# Varying an antibody Fv against a bacterial cytoplasmic protein

The target is a bacterial cytoplasmic protein: MENNQQHLLEKLANTKMPYGKYKGKYLIDLPEHYIVWYHNKGFPSGKFGEMLHLVYEIQLNGLEGLVRKLRE

The starting Fv, numbered sequentially along each chain: VH: EVQLVESGGGLVQPGGSLRLSCAASGFTFSDYIINWVRQAPGKGLEWVGQILGKDYGYTTHYAESVKGRFTISRDDSKNSLYLQMNSLKTEDTAVYYCARRANKYRGLDYWGQGTTVTVSS VL: DIVMTQTPLSLSVTPGQPASISCKSSQSVLLRGFFNMFNWVLQKPGQSPQRLIYEALNDFSGVPDRFSGSGSGTDFTLKISRVEAEDVGVYYCMQSYNGYTFGQGTKLEIK

Predicted starting complex, target first:
Amino acid sequence: MENNQQHLLEKLANTKMPYGKYKGKYLIDLPEHYIVWYHNKGFPSGKFGEMLHLVYEIQLNGLEGLVRKLRE
Amino acid sequence: EVQLVESGGGLVQPGGSLRLSCAASGFTFSDYIINWVRQAPGKGLEWVGQILGKDYGYTTHYAESVKGRFTISRDDSKNSLYLQMNSLKTEDTAVYYCARRANKYRGLDYWGQGTTVTVSS
Amino acid sequence: DIVMTQTPLSLSVTPGQPASISCKSSQSVLLRGFFNMFNWVLQKPGQSPQRLIYEALNDFSGVPDRFSGSGSGTDFTLKISRVEAEDVGVYYCMQSYNGYTFGQGTKLEIK
């Protein structure tokens, strides 16, 4: 029953932006226009990039509230 | 309270054009994805298309049955949504609804009363 | 396109009795193995459609507790535990996974 998507969602809910203008802000709370910019430019490689891509899908689908419930 | 009011329906000949409007009030219009959905007489609901909000660059998506013929636009300063319909066919005859996507759960949470388009010779 | 198939297409129910409507999608509407992108919509006679249940299980505010949704992935069910006269109308299932697609509708009538 465990799946990598559930683990990634849990990690995403608790991860903060490590750099830049939004440093310290939870990834799920990043401004939509900033995430859309990443989507158009290309997400970074690796786990961080996967989490940003997931933020894009969550924001597009209005699912932020369900993800915030996973925050510790 | 949230309201959506469609207008611009009427009788038009096949091959003709018509522009529908949807006036929104009671919410921050620029934040929401808005949809057109239609219902042919005596038939079920059919999604026509959507337009995303400002943060998504107002990207549009269309049902295959209308792609290339219909264009959705919005003017956030007027809280208005538009549907430009070109090359109309008799099968486009329907009541046209605008519907707001809920911002938390992707459902269509508020619908207008609809405006009727009749495409007939 | 994701095809949504409802059964039955018509129901005639004695008041106070239960009703059940099934909806099947041609492919899974479970986003990221987690979110069911599925809704129920009601169109009462002479009215515009209105939302009823989102994400298969979640009631909207103001929906009577006799309505319940269940299912996941491809198979979804709407149940009304005790049908009342105000429940008449056409019930549509709707996927929101990729665009929107509606089922054919189930007409609920009181006998």
């Amino acid at each position: 029953m465990e799946n990598n998507q559930q683990h990634l969602l849990e990690k995403l809910a608790n991860t903060k932006m490590p750099y830049g203008k939004y440093k310290g802000k939870y990834l799920i709370d990043l401004p939509e226009h900033y995430i859309v910019w990443y989507h158009n430019k290309g997400f970074p490689s690796g786990k961080f990039g996967e989490m940003l891509h997931l933020v894009y899908e969550i924001q597009l689908n209005g699912l932020e509230g369900l993800v915030r419930k996973l925050r510790e | 309270e949230v309201q959506l009011v469609e207008s611009g329906g009427g009788l038009v000949q096949p091959g003709g054009s018509l522009r529908l409007s949807c006036a929104a009030s009671g919410f921050t219009f620029s934040d929401y994805i808005i949809n057109w959905v239609r219902q042919a007489p005596g038939k079920g609901l059919e999604w026509v298309g959507q337009i995303l909000g400002k943060d998504y660059g107002y990207t549009t998506h269309y049902a295959e049955s209308v792609k290339g013929r219909f264009t959705i636009s919005r003017d956030d300063s007027k809280n208005s949504l538009y549907l430009q319909m070109n090359s109309l066919k008799t099968e486009d005859t329907a009541v046209y609804y605008c519907a707001r996507r809920a911002n938390k759960y992707r459902g269509l949470d508020y619908w207008g009363q609809g405006t009727t388009v009749t495409v007939s010779s | 396109d994701i095809v949504m198939t409802q059964t039955p297409l018509s129901l005639s129910v004695t008041p106070g009795q239960p009703a059940s409507i099934s909806c099947k999608s041609s492919q899974s509407v479970l986003l990221r193995g987690f979110f069911n992108m599925f809704n129920w919509v009601l169109q009462k006679p002479g009215q515009s459609p209105q939302r009823l249940i989102y994400e298969a299980l979640n009631d909207f505010s103001g929906v009577p507790d006799r309505f319940s949704g269940s299912g996941s992935g491809t198979d979804f069910t709407l149940k009304i535990s005790r049908v009342e006269a105000e429940d008449v109308g056409v019930y549509y299932c709707m996927q929101s996974y990729n665009g929107y697609t509606f089922g054919q509708g189930t007409k609920l009538e009181i006998k």

All structures and binding effects described here are computed predictions, not measurements.

## 1. Heavy Y56K / light F35Y

Per the model, binding after heavy Y56K / light F35Y moves sharply downward from the start. Heavy Tyr56, in CDR-H2, hydrogen-bonds to target Glu32 and the backbone of Gln59 and Leu60, and rests against target Val36, Tyr56 and Leu60. Light Phe35, in CDR-L1, meets target Leu63 and Leu66. Lysine gives up a broad ring, while tyrosine brings a hydroxyl to a greasy patch. Either could hurt, and the variant yields no reliable structure.

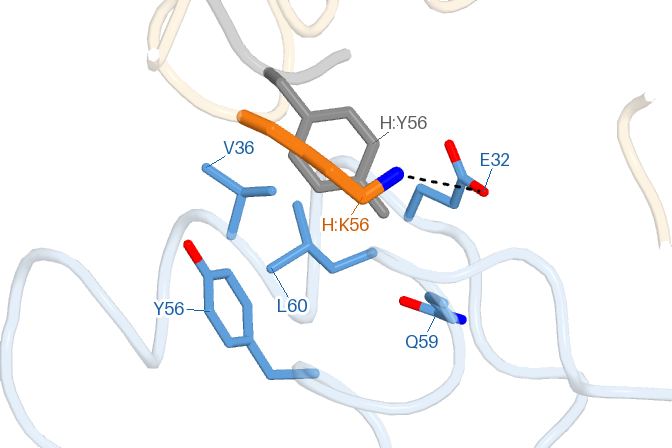
Heavy Y56K near target Glu32, Val36 and Leu60, with the old side chain gray, the new one orange and target residues blue. Dashes in these pictures mark polar contacts in a single prediction; a bond that most other predictions lack is treated as absent in the text.

## 2. Heavy A102D

When it comes to heavy A102D, predicted binding gets worse. Heavy Ala102, in CDR-H3, has no consistent contact with the target, and the aspartate variant cannot be placed with confidence. The contacts do not explain the loss.

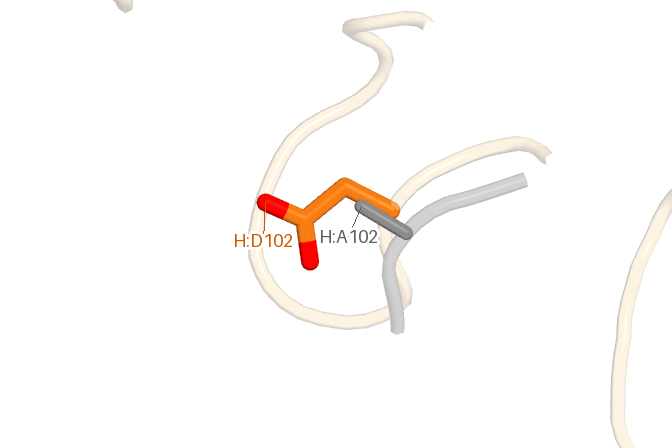
Heavy A102D, with no target residue near enough to draw.

## 3. Light L31N

The binder is altered by light L31N, and its predicted grip loosens greatly. Light Leu31, in CDR-L1, lies against target Asn61. Asparagine is similar in size but polar, so it may give up useful packing there or within the loop. How this variant would sit on the target is uncertain.

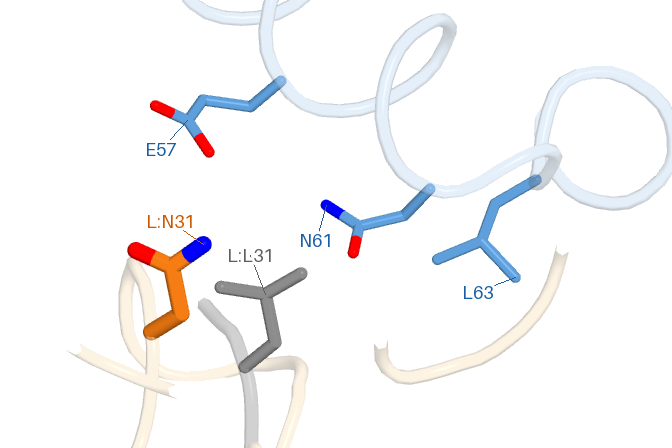
Light L31N beside target Glu57, Asn61 and Leu63.

## 4. Heavy Y105R / light R32Q

Under heavy Y105R / light R32Q, computed affinity goes down steeply. Heavy Tyr105, in CDR-H3, only grazes the target. Light Arg32, in CDR-L1, forms a salt bridge with target Glu57, hydrogen-bonds to Gln5 and leans on Leu54. Neutral glutamine cannot keep that salt bridge, a plausible cost, but paired substitutions and no dependable structure leave the cause open.

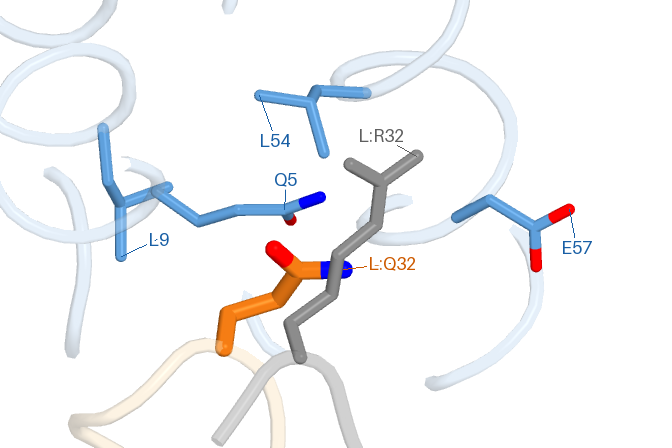
Light R32Q with target Gln5, Leu9, Leu54 and Glu57.

## 5. Heavy R101Q / light M37N

From what the model says, heavy R101Q / light M37N likely diminishes binding a great deal. Heavy Arg101, in CDR-H3, hydrogen-bonds to the backbone of target Leu60, and both it and light Met37, in CDR-L1, press against target Asn61. The shorter replacements may not reach these partners, though no trustworthy complex emerges to show it.

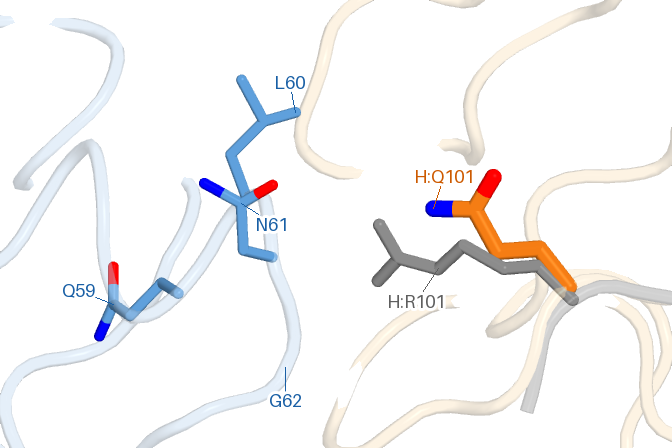
Heavy R101Q laid onto the earlier design's pose, near target Leu60 and Asn61.

## 6. Heavy Y56N / light L31R

Per the model, binding after heavy Y56N / light L31R falls far below the running best, still the starting design. Asparagine can hydrogen-bond but lacks the ring that spans target Glu32, Val36 and Leu60. Arginine puts a long, charged side chain where leucine meets target Asn61. Lost nonpolar packing at either site could be responsible, but the binding geometry is unresolved.

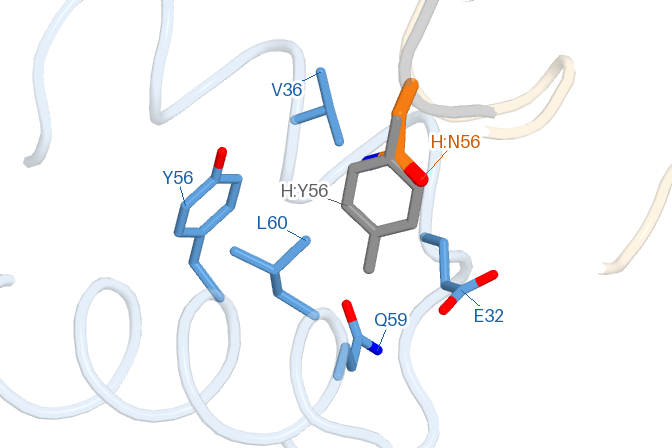
Heavy Y56N laid onto the earlier design's pose, near target Glu32, Val36 and Leu60.

## 7. Heavy I33H

With heavy I33H, predicted binding gets better. Heavy Ile33, in CDR-H1, just brushes target Leu60. The histidine makes no steady contact, and heavy Tyr56 loses its packing against target Tyr56, so the contacts do not account for the gain. Heavy His33 is carried forward.

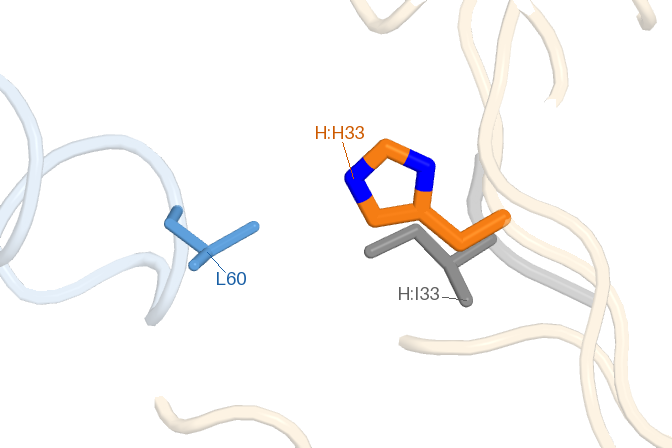
Heavy I33H next to target Leu60.

## 8. Heavy R106G / light F34L

The binder is altered by heavy R106G / light F34L, and its modelled grip tightens. In CDR-H3, heavy Arg106 hydrogen-bonds to target Asn61, whereas glycine makes a backbone-to-backbone bond with target Gly62, in a turn between helices. Shedding the side chain may let the loop approach more closely.

In CDR-L1, light Phe34 touches target Gln6, Leu9 and Leu70. Leucine keeps the first two and trades Leu70 for Gln5 and Leu54. Elsewhere, heavy His33 gains a hydrogen bond to the backbone of target Leu60. This variant alone cannot divide the credit, and both substitutions join the running best.

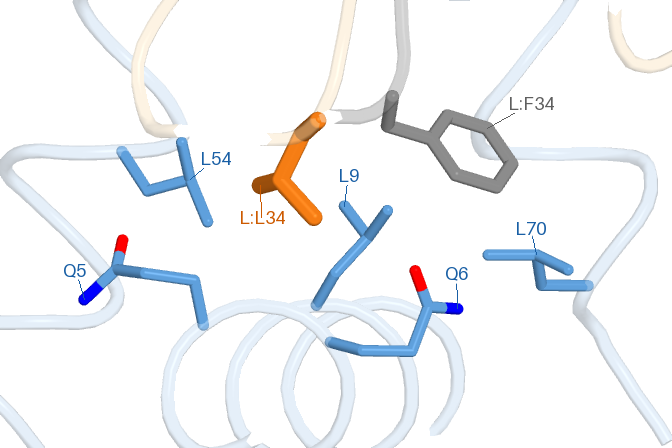
Light F34L among target Gln5, Gln6, Leu9, Leu54 and Leu70.

## 9. Heavy R101Y / light L31H

Under heavy R101Y / light L31H, predicted affinity goes far down. Heavy Tyr101 bonds to the backbone of target Asn61 instead of Leu60. Light His31 bonds to target Glu57, replacing a leucine that now only skims Asn61, while neighbouring light Arg32 loses its bond to target Gln5. The new hydrogen bonds apparently do not make up for disturbing the two arginine sites.

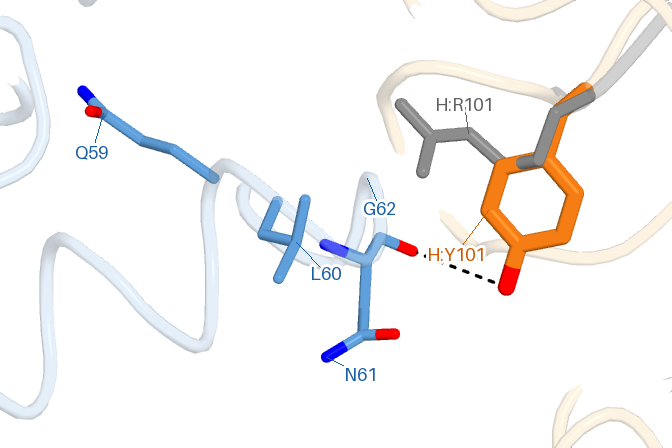
Heavy R101Y with target Gln59, Leu60, Asn61 and Gly62.

## 10. Heavy K104T

From what the model says, heavy K104T likely enhances binding. Lysine and threonine at this CDR-H3 position make the same backbone hydrogen bonds to target Gly62 and Gly65, so the contacts offer no explanation. Branched threonine might favor a useful loop shape in this sequence context. The variant becomes the running best.

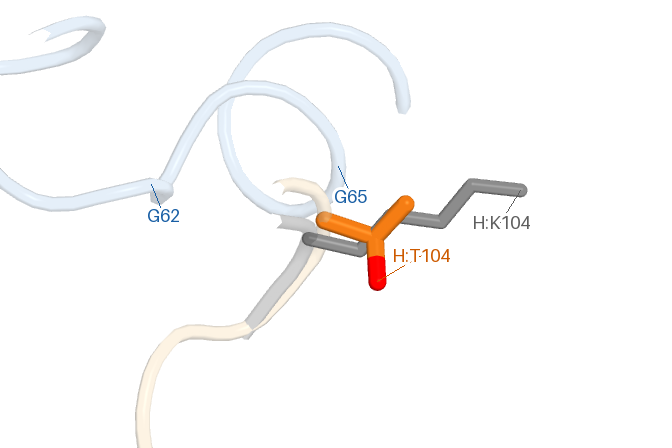
Heavy K104T beside target Gly62 and Gly65.

## 11. Light L34F

Per the model, binding after light L34F moves downward relative to the running best. The restored phenylalanine touches target Gln6 and Leu9 but misses Gln5 and Leu54, and light Arg32 loses its bond to target Gln5. This isolates one half of variant 8 and suggests that compact leucine fits between these helices better than a flat ring. Light Leu34 stays.

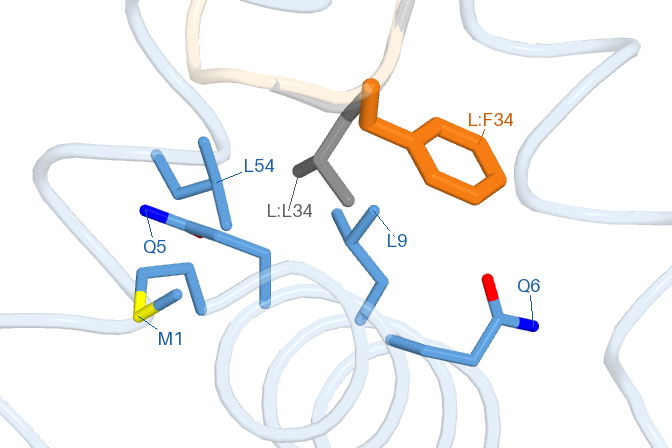
Light L34F near target Gln5, Gln6, Leu9 and Leu54.

## 12. Light R32Y / light E55T

When it comes to light R32Y / light E55T, computed binding gets much worse. Light Tyr32 lies against target Leu9, Leu54 and Glu57, but has neither the salt bridge nor the bond to Gln5. In CDR-L2, light Thr55 loses glutamate's faint contact with target Leu66. Heavy-chain contacts also rearrange, with heavy Thr104 losing its bond to target Gly62. Packing seems a poor substitute for the charge pair, although neither substitution is tested alone.

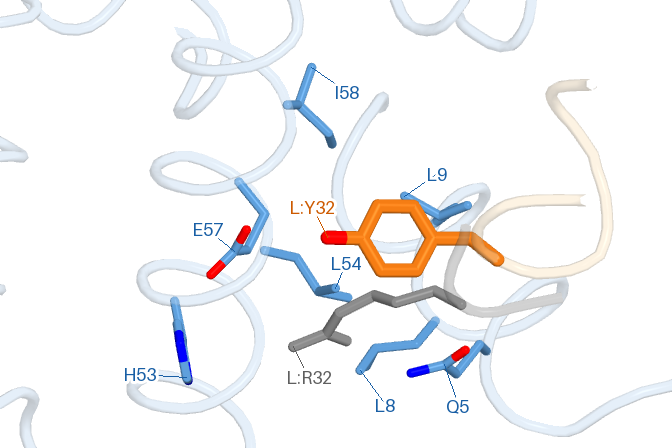
Light R32Y among target Gln5, Leu9, Leu54 and Glu57.

## 13. Heavy Y56S / heavy Y105L

The binder is altered by heavy Y56S / heavy Y105L, and its expected grip becomes far looser. In the running best, heavy Tyr105 is well engaged, bonding through its backbone to target Gly62 and lying along Gly65, Leu66 and Lys69. Leucine may cover that surface less well, and serine is probably too small to take over from heavy Tyr56 at target Glu32 and Leu60. The model settles on no convincing arrangement.

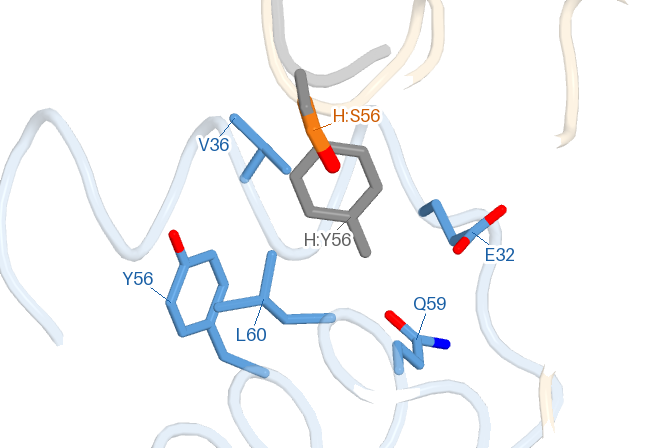
Heavy Y56S laid onto the earlier design's pose, near target Glu32, Val36 and Leu60.

## 14. Heavy A102D / heavy T104K

Under heavy A102D / heavy T104K, predicted affinity goes up. Heavy Asp102, like the alanine, hardly reaches target Gly62. The backbone of heavy Lys104, however, now bonds to target Glu64 and Leu66 as well as Gly62 and Gly65. Both substitutions are kept.

This design differs from variant 8 only by heavy Asp102 and ranks above it, so the aspartate that hurts in variant 2 helps here. Perhaps it supports a loop shape that becomes available only after the intervening substitutions.

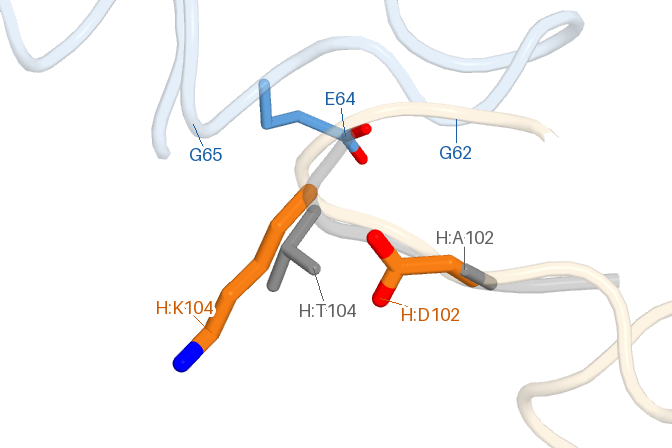
Heavy A102D / heavy T104K with target Gly62, Glu64 and Gly65.

## 15. Light R32G / light Y54N

From what the model says, light R32G / light Y54N likely diminishes binding severely. Glycine gives up the bonds from light Arg32 to target Glu57 and Gln5, and asparagine loses the contact between framework residue light Tyr54 and target Leu66. The binder shifts, gaining some packing around target Leu60 but losing the hydrogen bond from heavy His33. The two light-chain side chains may help orient the whole Fv.

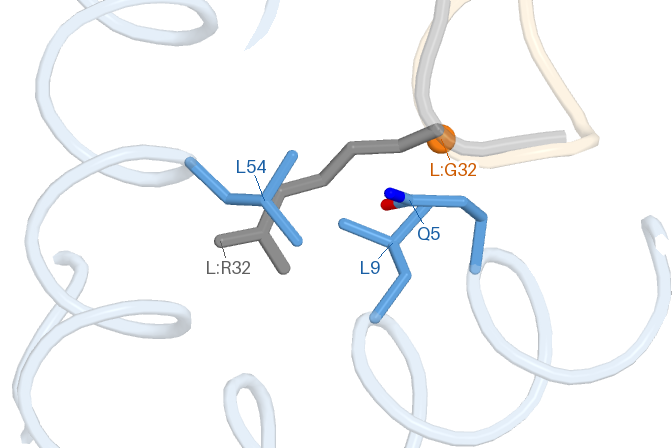
Light R32G near target Gln5, Leu9 and Leu54, with the old binder laid onto the new pose.

## 16. Heavy D55N

Per the model, binding after heavy D55N moves neither clearly up nor down. Heavy Asp55, in CDR-H2, rests against target His33 and the similarly charged Glu32. Asparagine keeps both contacts, removes the like-charge pairing and adds a hydrogen bond to Glu32. That sounds helpful, but water may screen these interactions enough to make them minor. The running best keeps aspartate.

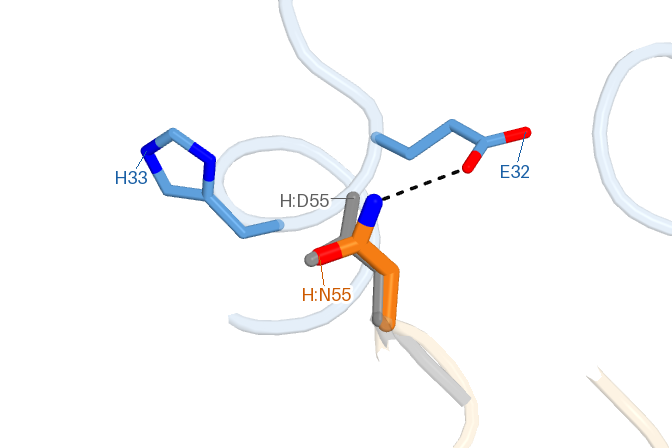
Heavy D55N beside target Glu32 and His33.

## 17. Heavy G106R

With heavy G106R, modelled binding gets much worse. Arginine regains its bond to target Asn61 at the expense of the backbone bond to Gly62. Heavy His33 also loses its bond to target Leu60, heavy Arg101 its packing against Asn61, and heavy Lys104 its bond to Glu64. This isolates the other half of variant 8 and suggests that bulk here keeps the surrounding residues from seating.

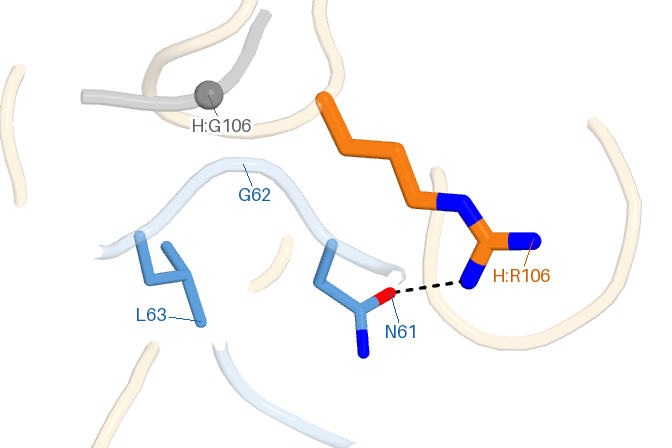
Heavy G106R with target Asn61, Gly62 and Leu63.

## What this target wants from a binder

The best design overall is variant 14: VH: EVQLVESGGGLVQPGGSLRLSCAASGFTFSDYHINWVRQAPGKGLEWVGQILGKDYGYTTHYAESVKGRFTISRDDSKNSLYLQMNSLKTEDTAVYYCARRDNKYGGLDYWGQGTTVTVSS VL: DIVMTQTPLSLSVTPGQPASISCKSSQSVLLRGLFNMFNWVLQKPGQSPQRLIYEALNDFSGVPDRFSGSGSGTDFTLKISRVEAEDVGVYYCMQSYNGYTFGQGTKLEIK

It carries heavy I33H / A102D / R106G and light F34L. It is predicted to bind far better than the start, with a confidently modelled interface.

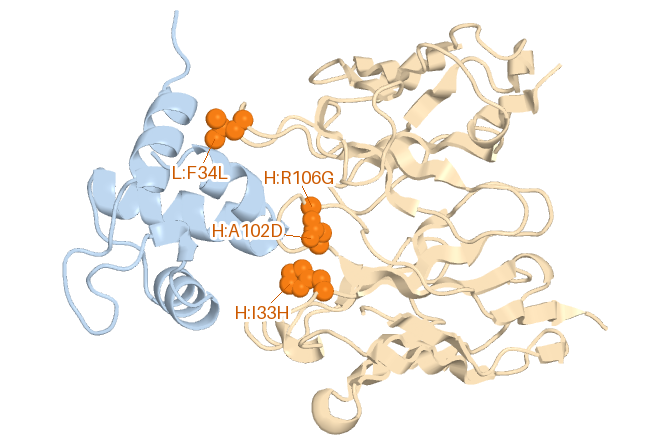
The whole final complex, with the target pale blue, the binder pale orange and side chains that differ from the start as orange spheres.

The predictions favor a binder that hydrogen-bonds to the target's backbone from Leu60 to Leu66. Heavy His33 and Arg101 serve target Leu60, while the main chain of heavy residues 104 to 106 follows the turn at target Gly62. Glycine suits heavy 106 far better than arginine. Aspartate at heavy 102 depends on context, helping in the later design and hurting in the starting one.

On either side, the favored designs keep a hydrogen-bonding aromatic, heavy Tyr56, across target Glu32, Val36 and Leu60, and a long positive side chain, light Arg32, at target Glu57. Leucine is preferred over phenylalanine at light 34, beside target Leu9 and Leu54. Nonpolar light Leu31 and Met37 remain near target Asn61, and the rings of light Phe35, light Tyr54 and heavy Tyr105 gather around target Leu66.

The predictions argue against polar replacements for light Leu31 and against giving up heavy Tyr56, heavy Arg101 or light Arg32, though those three are changed only in paired substitutions. They also give little reason to chase a single new hydrogen bond, especially one that costs its neighbours their contacts.